Student: The nanobody covers a surface made mostly of strands, with a loop and a bit of helix, on a VCBS domain-containing protein from Shewanella.

The target is: LAAGFSVDNSGWIYDIANSLVQFLAVGETITLSFDVTVDDGNGGTDTDTVTVTITGTNDAPVLSIDMSGAVTEDVDVVAGMLSDSGVLSFTDVDINDSHSVGSSYNGDVLWSGGALDQATQDALAAGFSVDNSGWSYDIANSLVQFLAVGETITLSFDVTVDDGNGGTDTDTVTVTITGTNDAPVLSID

The starting nanobody is: ELQLVESGGGLVQAGGSLTVSCAASGRTSGIHAMAWSRQAPGKERELVAGIEGDGYTFYADTVKGRFTISRDNAKNTLYLQMNSLKPEDTAMYYCAAIASRGRGRRGGEAYWGQGTQVTVSG

In silico complex, binder last:
């Protein structure tokens, strides 16, 4: 950082590569002080302190995501599961950033047919996962056999891209689960 | 292409234990859920246990408390530990992986192994 400071008879310049200060979060500062001594050639010297303050900034990433997912009871069941997925992408002008993507359930599950017990709510929320290229929603078809025709369950998830430098962007994915006919009656001998 | 190979099946006495495993190879990067299903003679294939990309596990009522599913993500290997086995657990056990569809990017497509036989004598 100190190597970025230079001075000549006309003044001073401080110039460093942006990458050297990417560790600063937004609003963090590094303050550097340089003593500059000018000798006038007549036995006089003058020393002044130049203070350089580097303030962290961050160009937040821009998230683009498929914001809705949908599964339907007993429709397109694969390996006993209902599945949907979407793509995500993000752009960031800071090419040196290392990005991570995470999700958070919003606690907002709503069944049109009434109240869900906590275990069912937790199981439904656990179906969502995300990585740097997309999200998926996978739940056991058996979990939602209680849905009548036309009933829905909705829940949403905030998806956040984080550039590791204090920049984030967040979008919400809403998943809708739609019921069909009731499951066949199980006969147990 | 994505391939699943089950192993560890065999003959076991009622009350015994057995672990079956499933190794995934090939194009594994698109897998976002894995499951064990079984098919007993004369019956339809049924889901036994599953594990989702974030590690959430679920089980059929008939095996809860007796079976444990787990996955070694570094090895792309799925396990099913089966304890307190009963004759009605006799079945061909199939591994499934749910992976991203190639064309059309919504939902998942199931890939199946060849199965491994578990026989419980009582």
């Amino acid at each position: 950082l100190a190597a970025g400071f230079s001075v000549d008879n006309s003044g001073w310049i401080y110039d460093i590569a942006n990458s050297l200060v990417q560790f600063l979060a937004v609003g963090e500062t590094i303050t550097l002080s340089f003593d500059v001594t000018v000798d006038d050639g007549n036995g006089g010297t003058d020393t002044d302190t130049v203070t350089v303050t580097i303030t962290g900034t961050n160009d937040a990433p821009v998230l683009s995501i498929d914001m809705s997912g949908a599964v339907t009871e007993d429709v397109d069941v694969v390996a006993g599961m209902l599945s949907d997925s979407g793509v995500l992408s993000f752009t960031d002008v800071d090419i040196n950033d290392s990005h991570s993507v995470g999700s958070s359930y919003n606690g907002d599950v709503l069944w049109s047919g009434g109240a869900l017990d906590q275990a069912t709510q937790d199981a439904l929320a656990a179906g969502f996962s995300v990585d740097n290229s997309g999200w998926s929603y996978d739940i056991a078809n058996s979990l939602v056999q209680f849905l009548a025709v036309g009933e829905t369950i909705t829940l949403s998830f905030d998806v956040t891209v984080d550039d590791g430098n204090g920049g984030t962007d967040t979008d919400t994915v809403t998943v809708t689960i739609t019921g069909t006919n009731d499951a066949p009656v199980l006969s147990i001998d | 292409e994505l391939q699943l190979v089950e192993s560890g099946g065999g003959l076991v006495q009622a009350g015994g234990s057995l672990t079956v495993s499933c190794a995934a190879s090939g194009r594994t990067s698109g897998i976002h859920a894995m499951a064990w299903s079984r098919q007993a003679p004369g019956k339809e294939r049924e889901l036994v246990a599953g594990i989702e990309g974030d590690g959430y596990t679920f089980y059929a009522d008939t095996v809860k408390g007796r079976f444990t599913i787990s996955r070694d993500n570094a090895k792309n290997t799925l396990y099913l530990q089966m304890n307190s086995l009963k004759p009605e657990d006799t079945a061909m056990y199939y591994c499934a992986a749910i992976a991203s569809r190639g064309r059309g990017r919504r939902g998942g497509e199931a890939y199946w192994g060849q199965g491994t036989q578990v026989t419980v004598s009582g």

How should I read the comparisons?

Tutor: Every structure and binding outcome here comes from computation, and none from experiment. Mutations are always in the binder, which is numbered sequentially rather than by an antibody scheme.

Student: Is the binder with G107->R predicted to be weaker or stronger?

Tutor: Neither, so the start stays. In CDR3, G107 makes a backbone hydrogen bond to target S85. Arginine trades that for salt bridges with target D76 and D84 and a bond to the A70 backbone, apparently an even exchange.

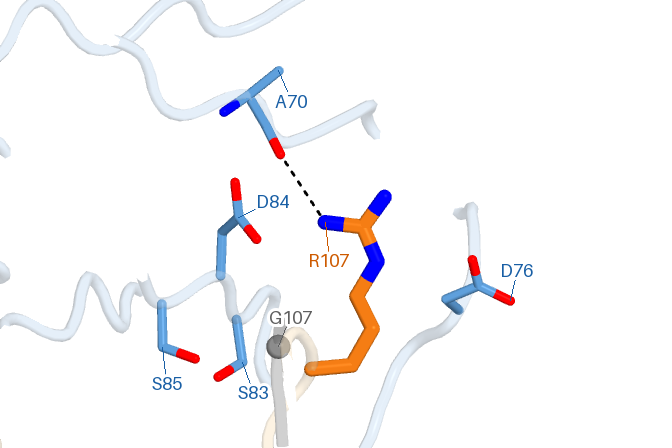
G107->R near target A70, D76, D84 and S85, with the old residue gray, the new orange and the target's blue. In every panel, a dashed line is a polar contact in that particular model; only those that persist from model to model count as bonds in the text.

Student: Is G107->L an upgrade?

Tutor: No, it's a large predicted downgrade, with no reliable placement on the target. Leucine may disturb glycine's backbone bond while offering no charge to compensate.

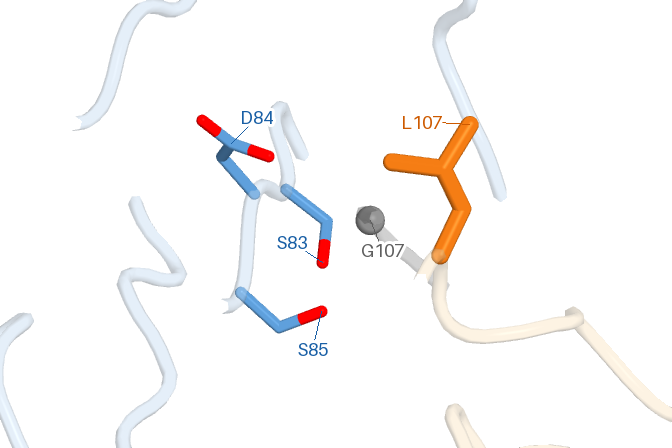
G107->L laid onto the earlier pose, near target S83, D84 and S85.

Student: True or false: the R106->Q mutant binds less tightly than the best design so far.

Tutor: True, as modelled. R106 in CDR3 forms a salt bridge with target D84 and hydrogen bonds to the S68 and S85 backbones. Glutamine is shorter and neutral, and the mutant's placement is uncertain.

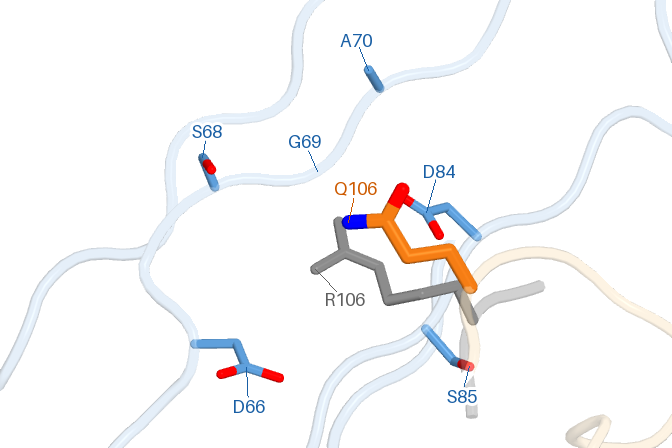
R106->Q near target S68, D84 and S85.

Student: In what direction, if any, would R106->S move binding?

Tutor: Steeply downward in the prediction, again without a dependable pose. Serine presumably lacks both the charge and the reach to replace arginine's contacts.

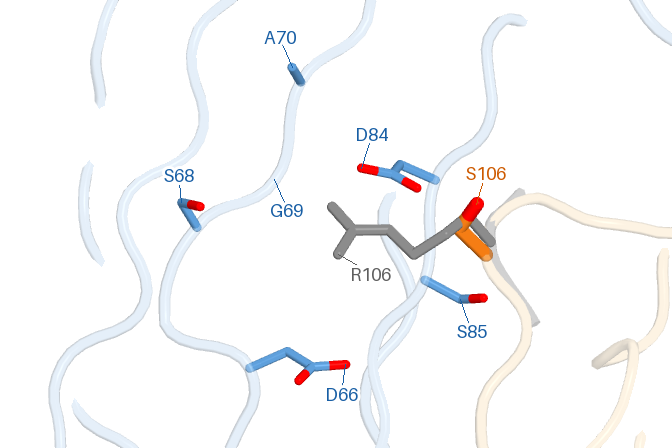
R106->S near target S68, D84 and S85.

Student: Will the target be bound less tightly after F58->D and I98->L?

Tutor: Yes, far less tightly, by prediction. F58 in CDR2 rests against target M81 and A140, and I98 in CDR3 against target V78, A79 and M81. A charge probably suits this greasy patch poorly, but the new pose is unclear and neither mutation is isolated.

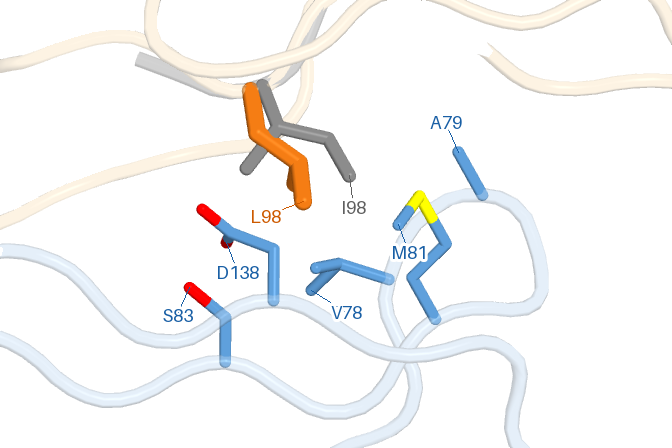
I98->L laid onto the earlier pose, near target V78, A79 and M81.

Student: Does the G53->R mutant bind more tightly than the best design so far?

Tutor: Yes, it's predicted to, and it carries forward. G53 in CDR2 has no lasting contact. Arginine reaches a target strand, forming a salt bridge with D131, touching V130 and hydrogen bonding to S129 and nearby S136. That seems to outweigh losing binder G108's backbone bond to target S83.

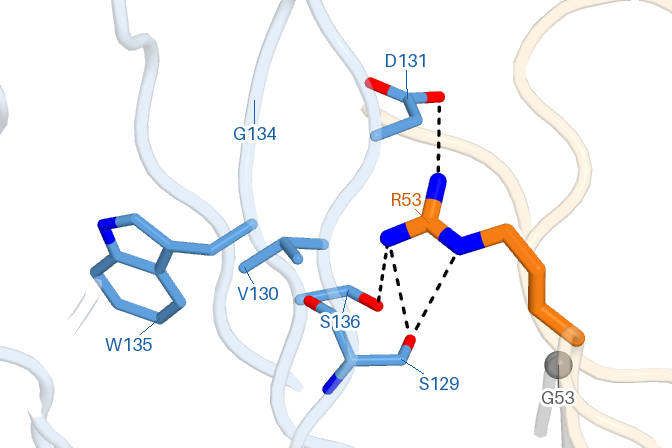
G53->R near target S129, V130, D131 and S136.

Student: Weaker or stronger: the binder with H32->G?

Tutor: Much weaker, as computed. H32 in CDR1 lies against target S136 and D138 and hydrogen bonds to D138. Glycine has no side chain to do that work, and no convincing pose emerges.

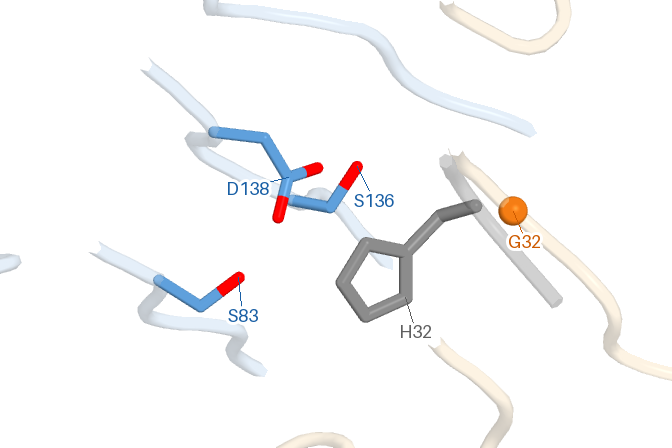
H32->G laid onto the earlier pose, near target S136 and D138.

Student: Is Y56->W with I98->Y an upgrade?

Tutor: No, it's a large predicted downgrade. Y56 in CDR2 covers A123 and A126 on the target's helix, while I98 meets the patch around target M81. Either larger ring might crowd its site, but the pose is unresolved and their effects can't be separated.

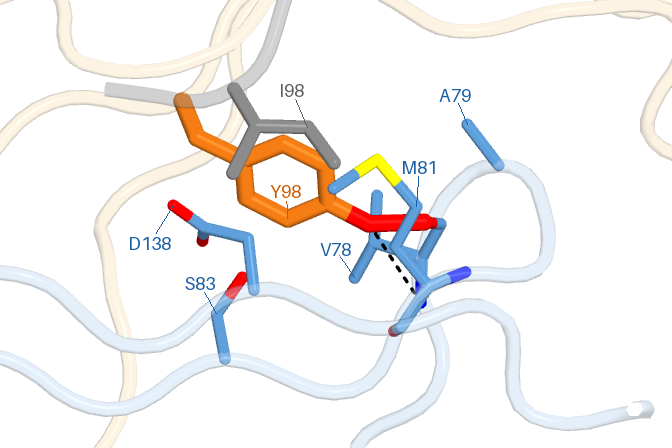
I98->Y near target V78, A79 and M81.

Student: True or false: the G108->S mutant binds less tightly.

Tutor: False; it's predicted to bind far more tightly and becomes the best design so far. G108 in CDR3 only grazes target V78 and S83, whereas serine hydrogen bonds to target S85. A small hydroxyl plausibly suits this polar strand. Other contacts shift too: binder I98 leaves target A79 for S83, and binder L47 and R106 pick up target A79 and D66, respectively.

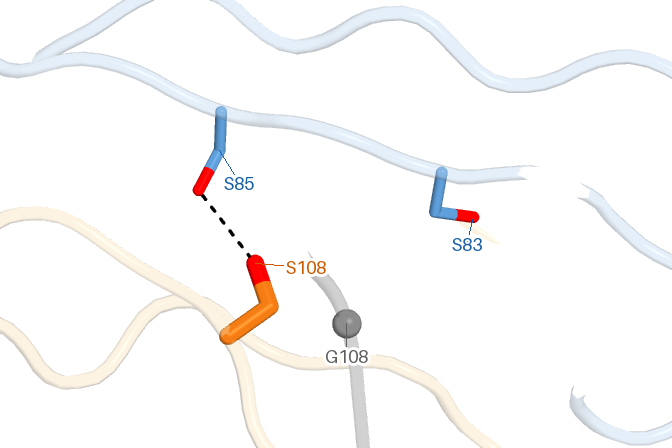
G108->S near target S83 and S85.

Student: Which way, if any, would M34->Y with G104->Y move binding?

Tutor: Sharply downward, as modelled. Before and after, position 34 in CDR1 merely brushes target M81, and position 104 in CDR3 brushes target V87. Binder R106 loses its packing against target D66 and G86, but the contacts don't readily explain so large a drop.

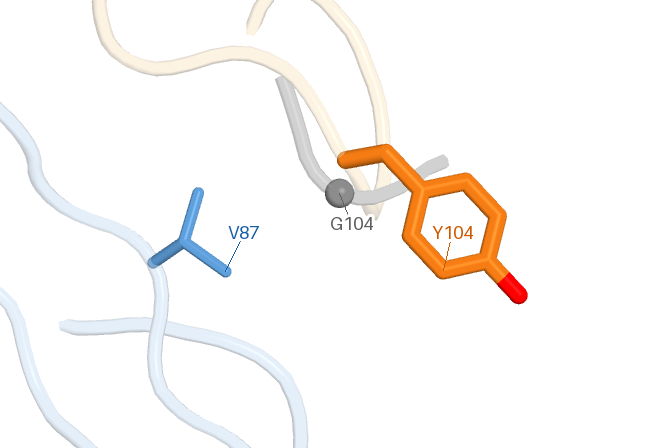
G104->Y near target V87.

Student: Will the target be bound less tightly after G107->Q?

Tutor: Yes, much less tightly in the prediction. The backbone bond to target S85 goes, and glutamine finds no stable partner. Binder S100 gains a bond to that serine, but binder L47, I98 and R106 each lose some packing. Like leucine, glutamine lacks the charge that seems to compensate in arginine's case.

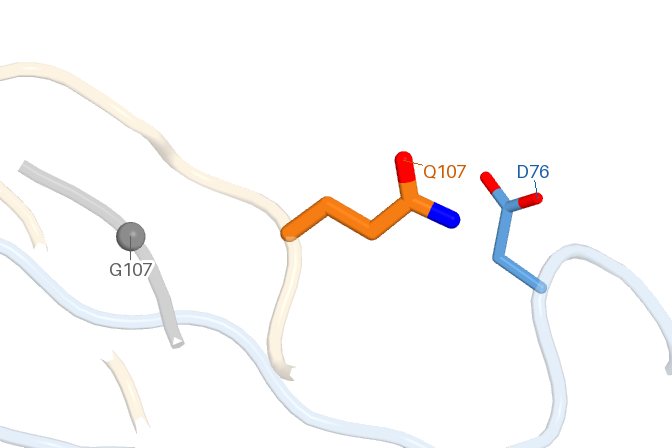
G107->Q near target D76, with the old binder laid onto the new pose.

Student: Does the I98->M mutant bind more tightly?

Tutor: No, about as tightly by prediction, so isoleucine stays. Methionine keeps target V78 and S83 but loses M81. Binder W112 gains contact with target V78, while binder H32 loses packing against target D138. A flexible hydrophobic chain seems an adequate substitute.

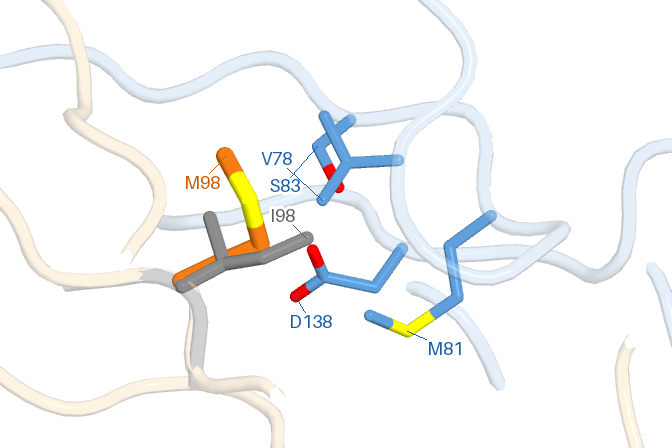
I98->M near target V78, M81 and S83.

Student: Weaker or stronger with H32->E?

Tutor: Far weaker, as predicted, with no trustworthy pose. Histidine hydrogen bonds to target D138, whereas glutamate would put a negative charge beside that acid. Repulsion may contribute, though the glycine result suggests that losing histidine is costly in itself.

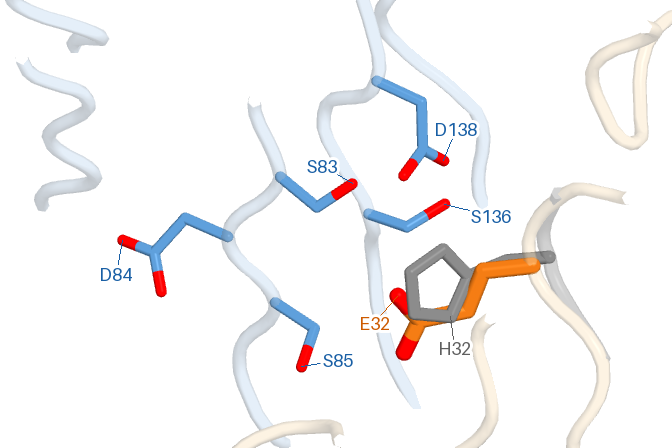
H32->E laid onto the earlier pose, near target S136 and D138.

Student: Is E52->L with D54->S an upgrade over the best design so far?

Tutor: Yes, it's a predicted upgrade, and both carry forward. The two CDR2 acids hardly touch the target. Now L52 packs against target D138 and S54 hydrogen bonds to the target's A126 backbone, though binder L47 loses target A79. Removing negative charge near an acidic surface may help, but neither mutation earns the credit alone.

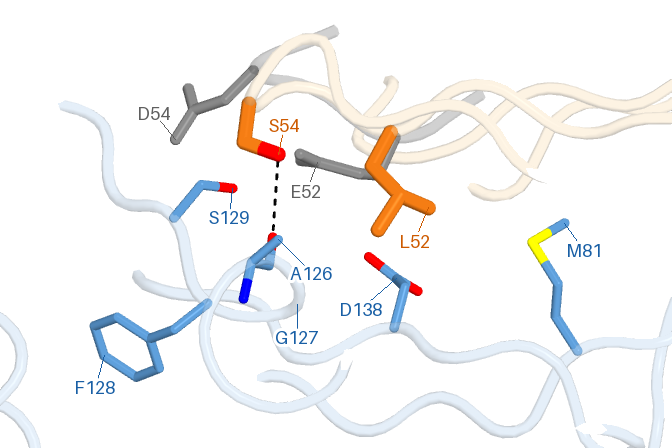
E52->L and D54->S near target A126, S129 and D138.

Student: True or false: the mutant with S54->W and R106->I binds less tightly.

Tutor: True, as computed. Tryptophan keeps the backbone bond and adds packing against target A126 and S129. Isoleucine keeps none of arginine's contacts, including the salt bridge with target D84, and binder G107 loses its bond to target S85. The other R106 mutants make that position the likelier cause, though this pair can't prove it.

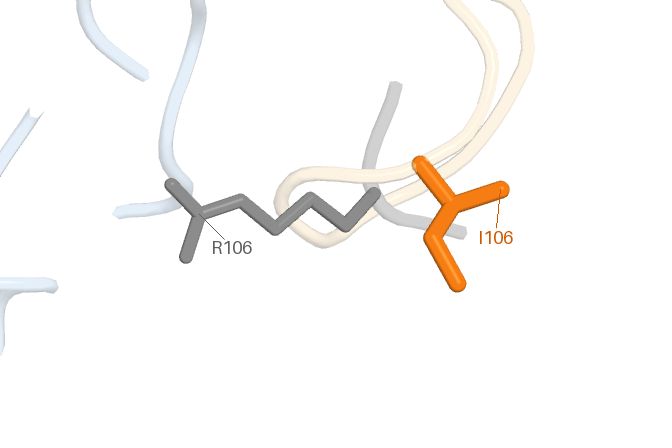
R106->I, with the old binder laid onto the new pose.

Student: In what direction, if any, would S29->K move binding?

Tutor: Predicted binding stays put, and serine is kept. Either residue at this CDR1 position only skims target D131. A positive charge seems to add little unless it engages an acid.

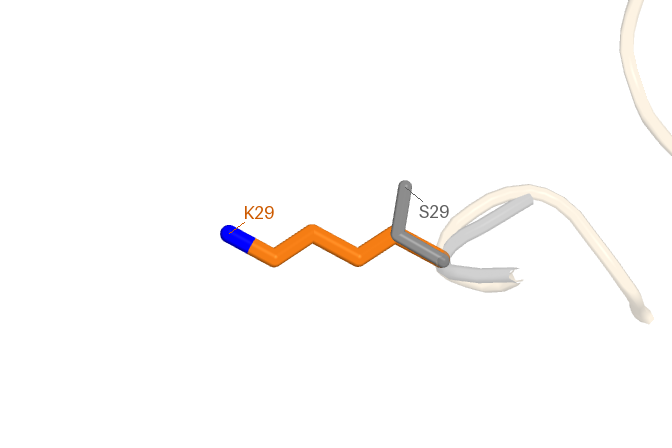
S29->K, with no target residue near enough to draw.

Student: Will the target be bound less tightly after R53->S?

Tutor: Yes, less tightly in the model, so arginine stays. Serine retains a hydrogen bond to target S129 but loses the bond to S136 and the salt bridge with D131. That suggests arginine's length and charge matter here.

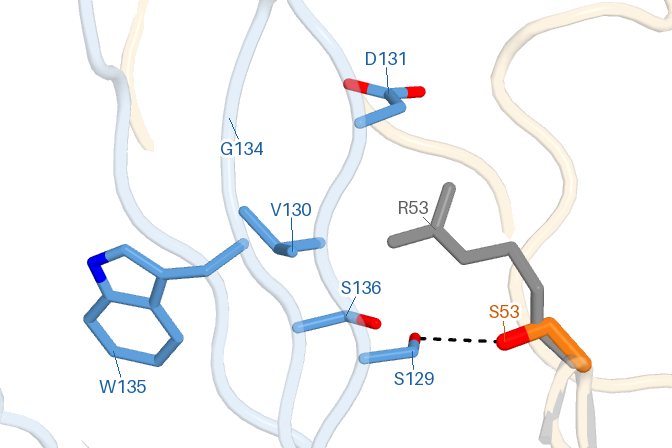
R53->S near target S129, D131 and S136.

Student: Which design ranks highest overall?

Tutor: The one carrying E52->L, G53->R, D54->S and G108->S, which is predicted to bind far better than the start and has a confidently modelled interface.

Its sequence is: ELQLVESGGGLVQAGGSLTVSCAASGRTSGIHAMAWSRQAPGKERELVAGILRSGYTFYADTVKGRFTISRDNAKNTLYLQMNSLKPEDTAMYYCAAIASRGRGRRGSEAYWGQGTQVTVSG

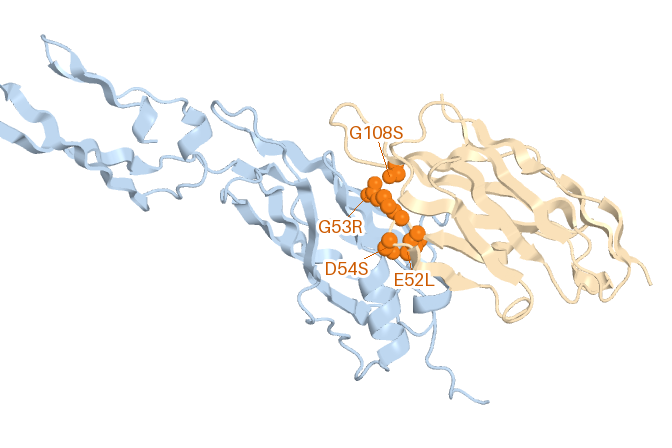
The whole final complex, with the target pale blue, the binder pale orange and side chains that differ from the start as orange spheres.

Student: What does this target want from a binder?

Tutor: The predictions favor well-placed partners for its acids: binder R106 for target D84, R53 for target D131, and H32 for target D138. They also favor small residues that hydrogen bond to target S85, namely glycine at 107 and serine at 108, although arginine is tolerated at 107. In CDR2, leucine at 52 with serine at 54 is preferred to a pair of acids.

In the best model, the target's hydrophobic patch around V78 and M81 is covered by binder F58 and I98, with methionine an acceptable alternative at 98, and binder Y56 rests on the helix.

The predictions argue against replacing H32 or R106, shortening R53, or putting leucine or glutamine at 107. They also disfavor an acid at 58 and bulkier rings at 34, 56, 98 and 104, though those warnings rest only on paired mutations.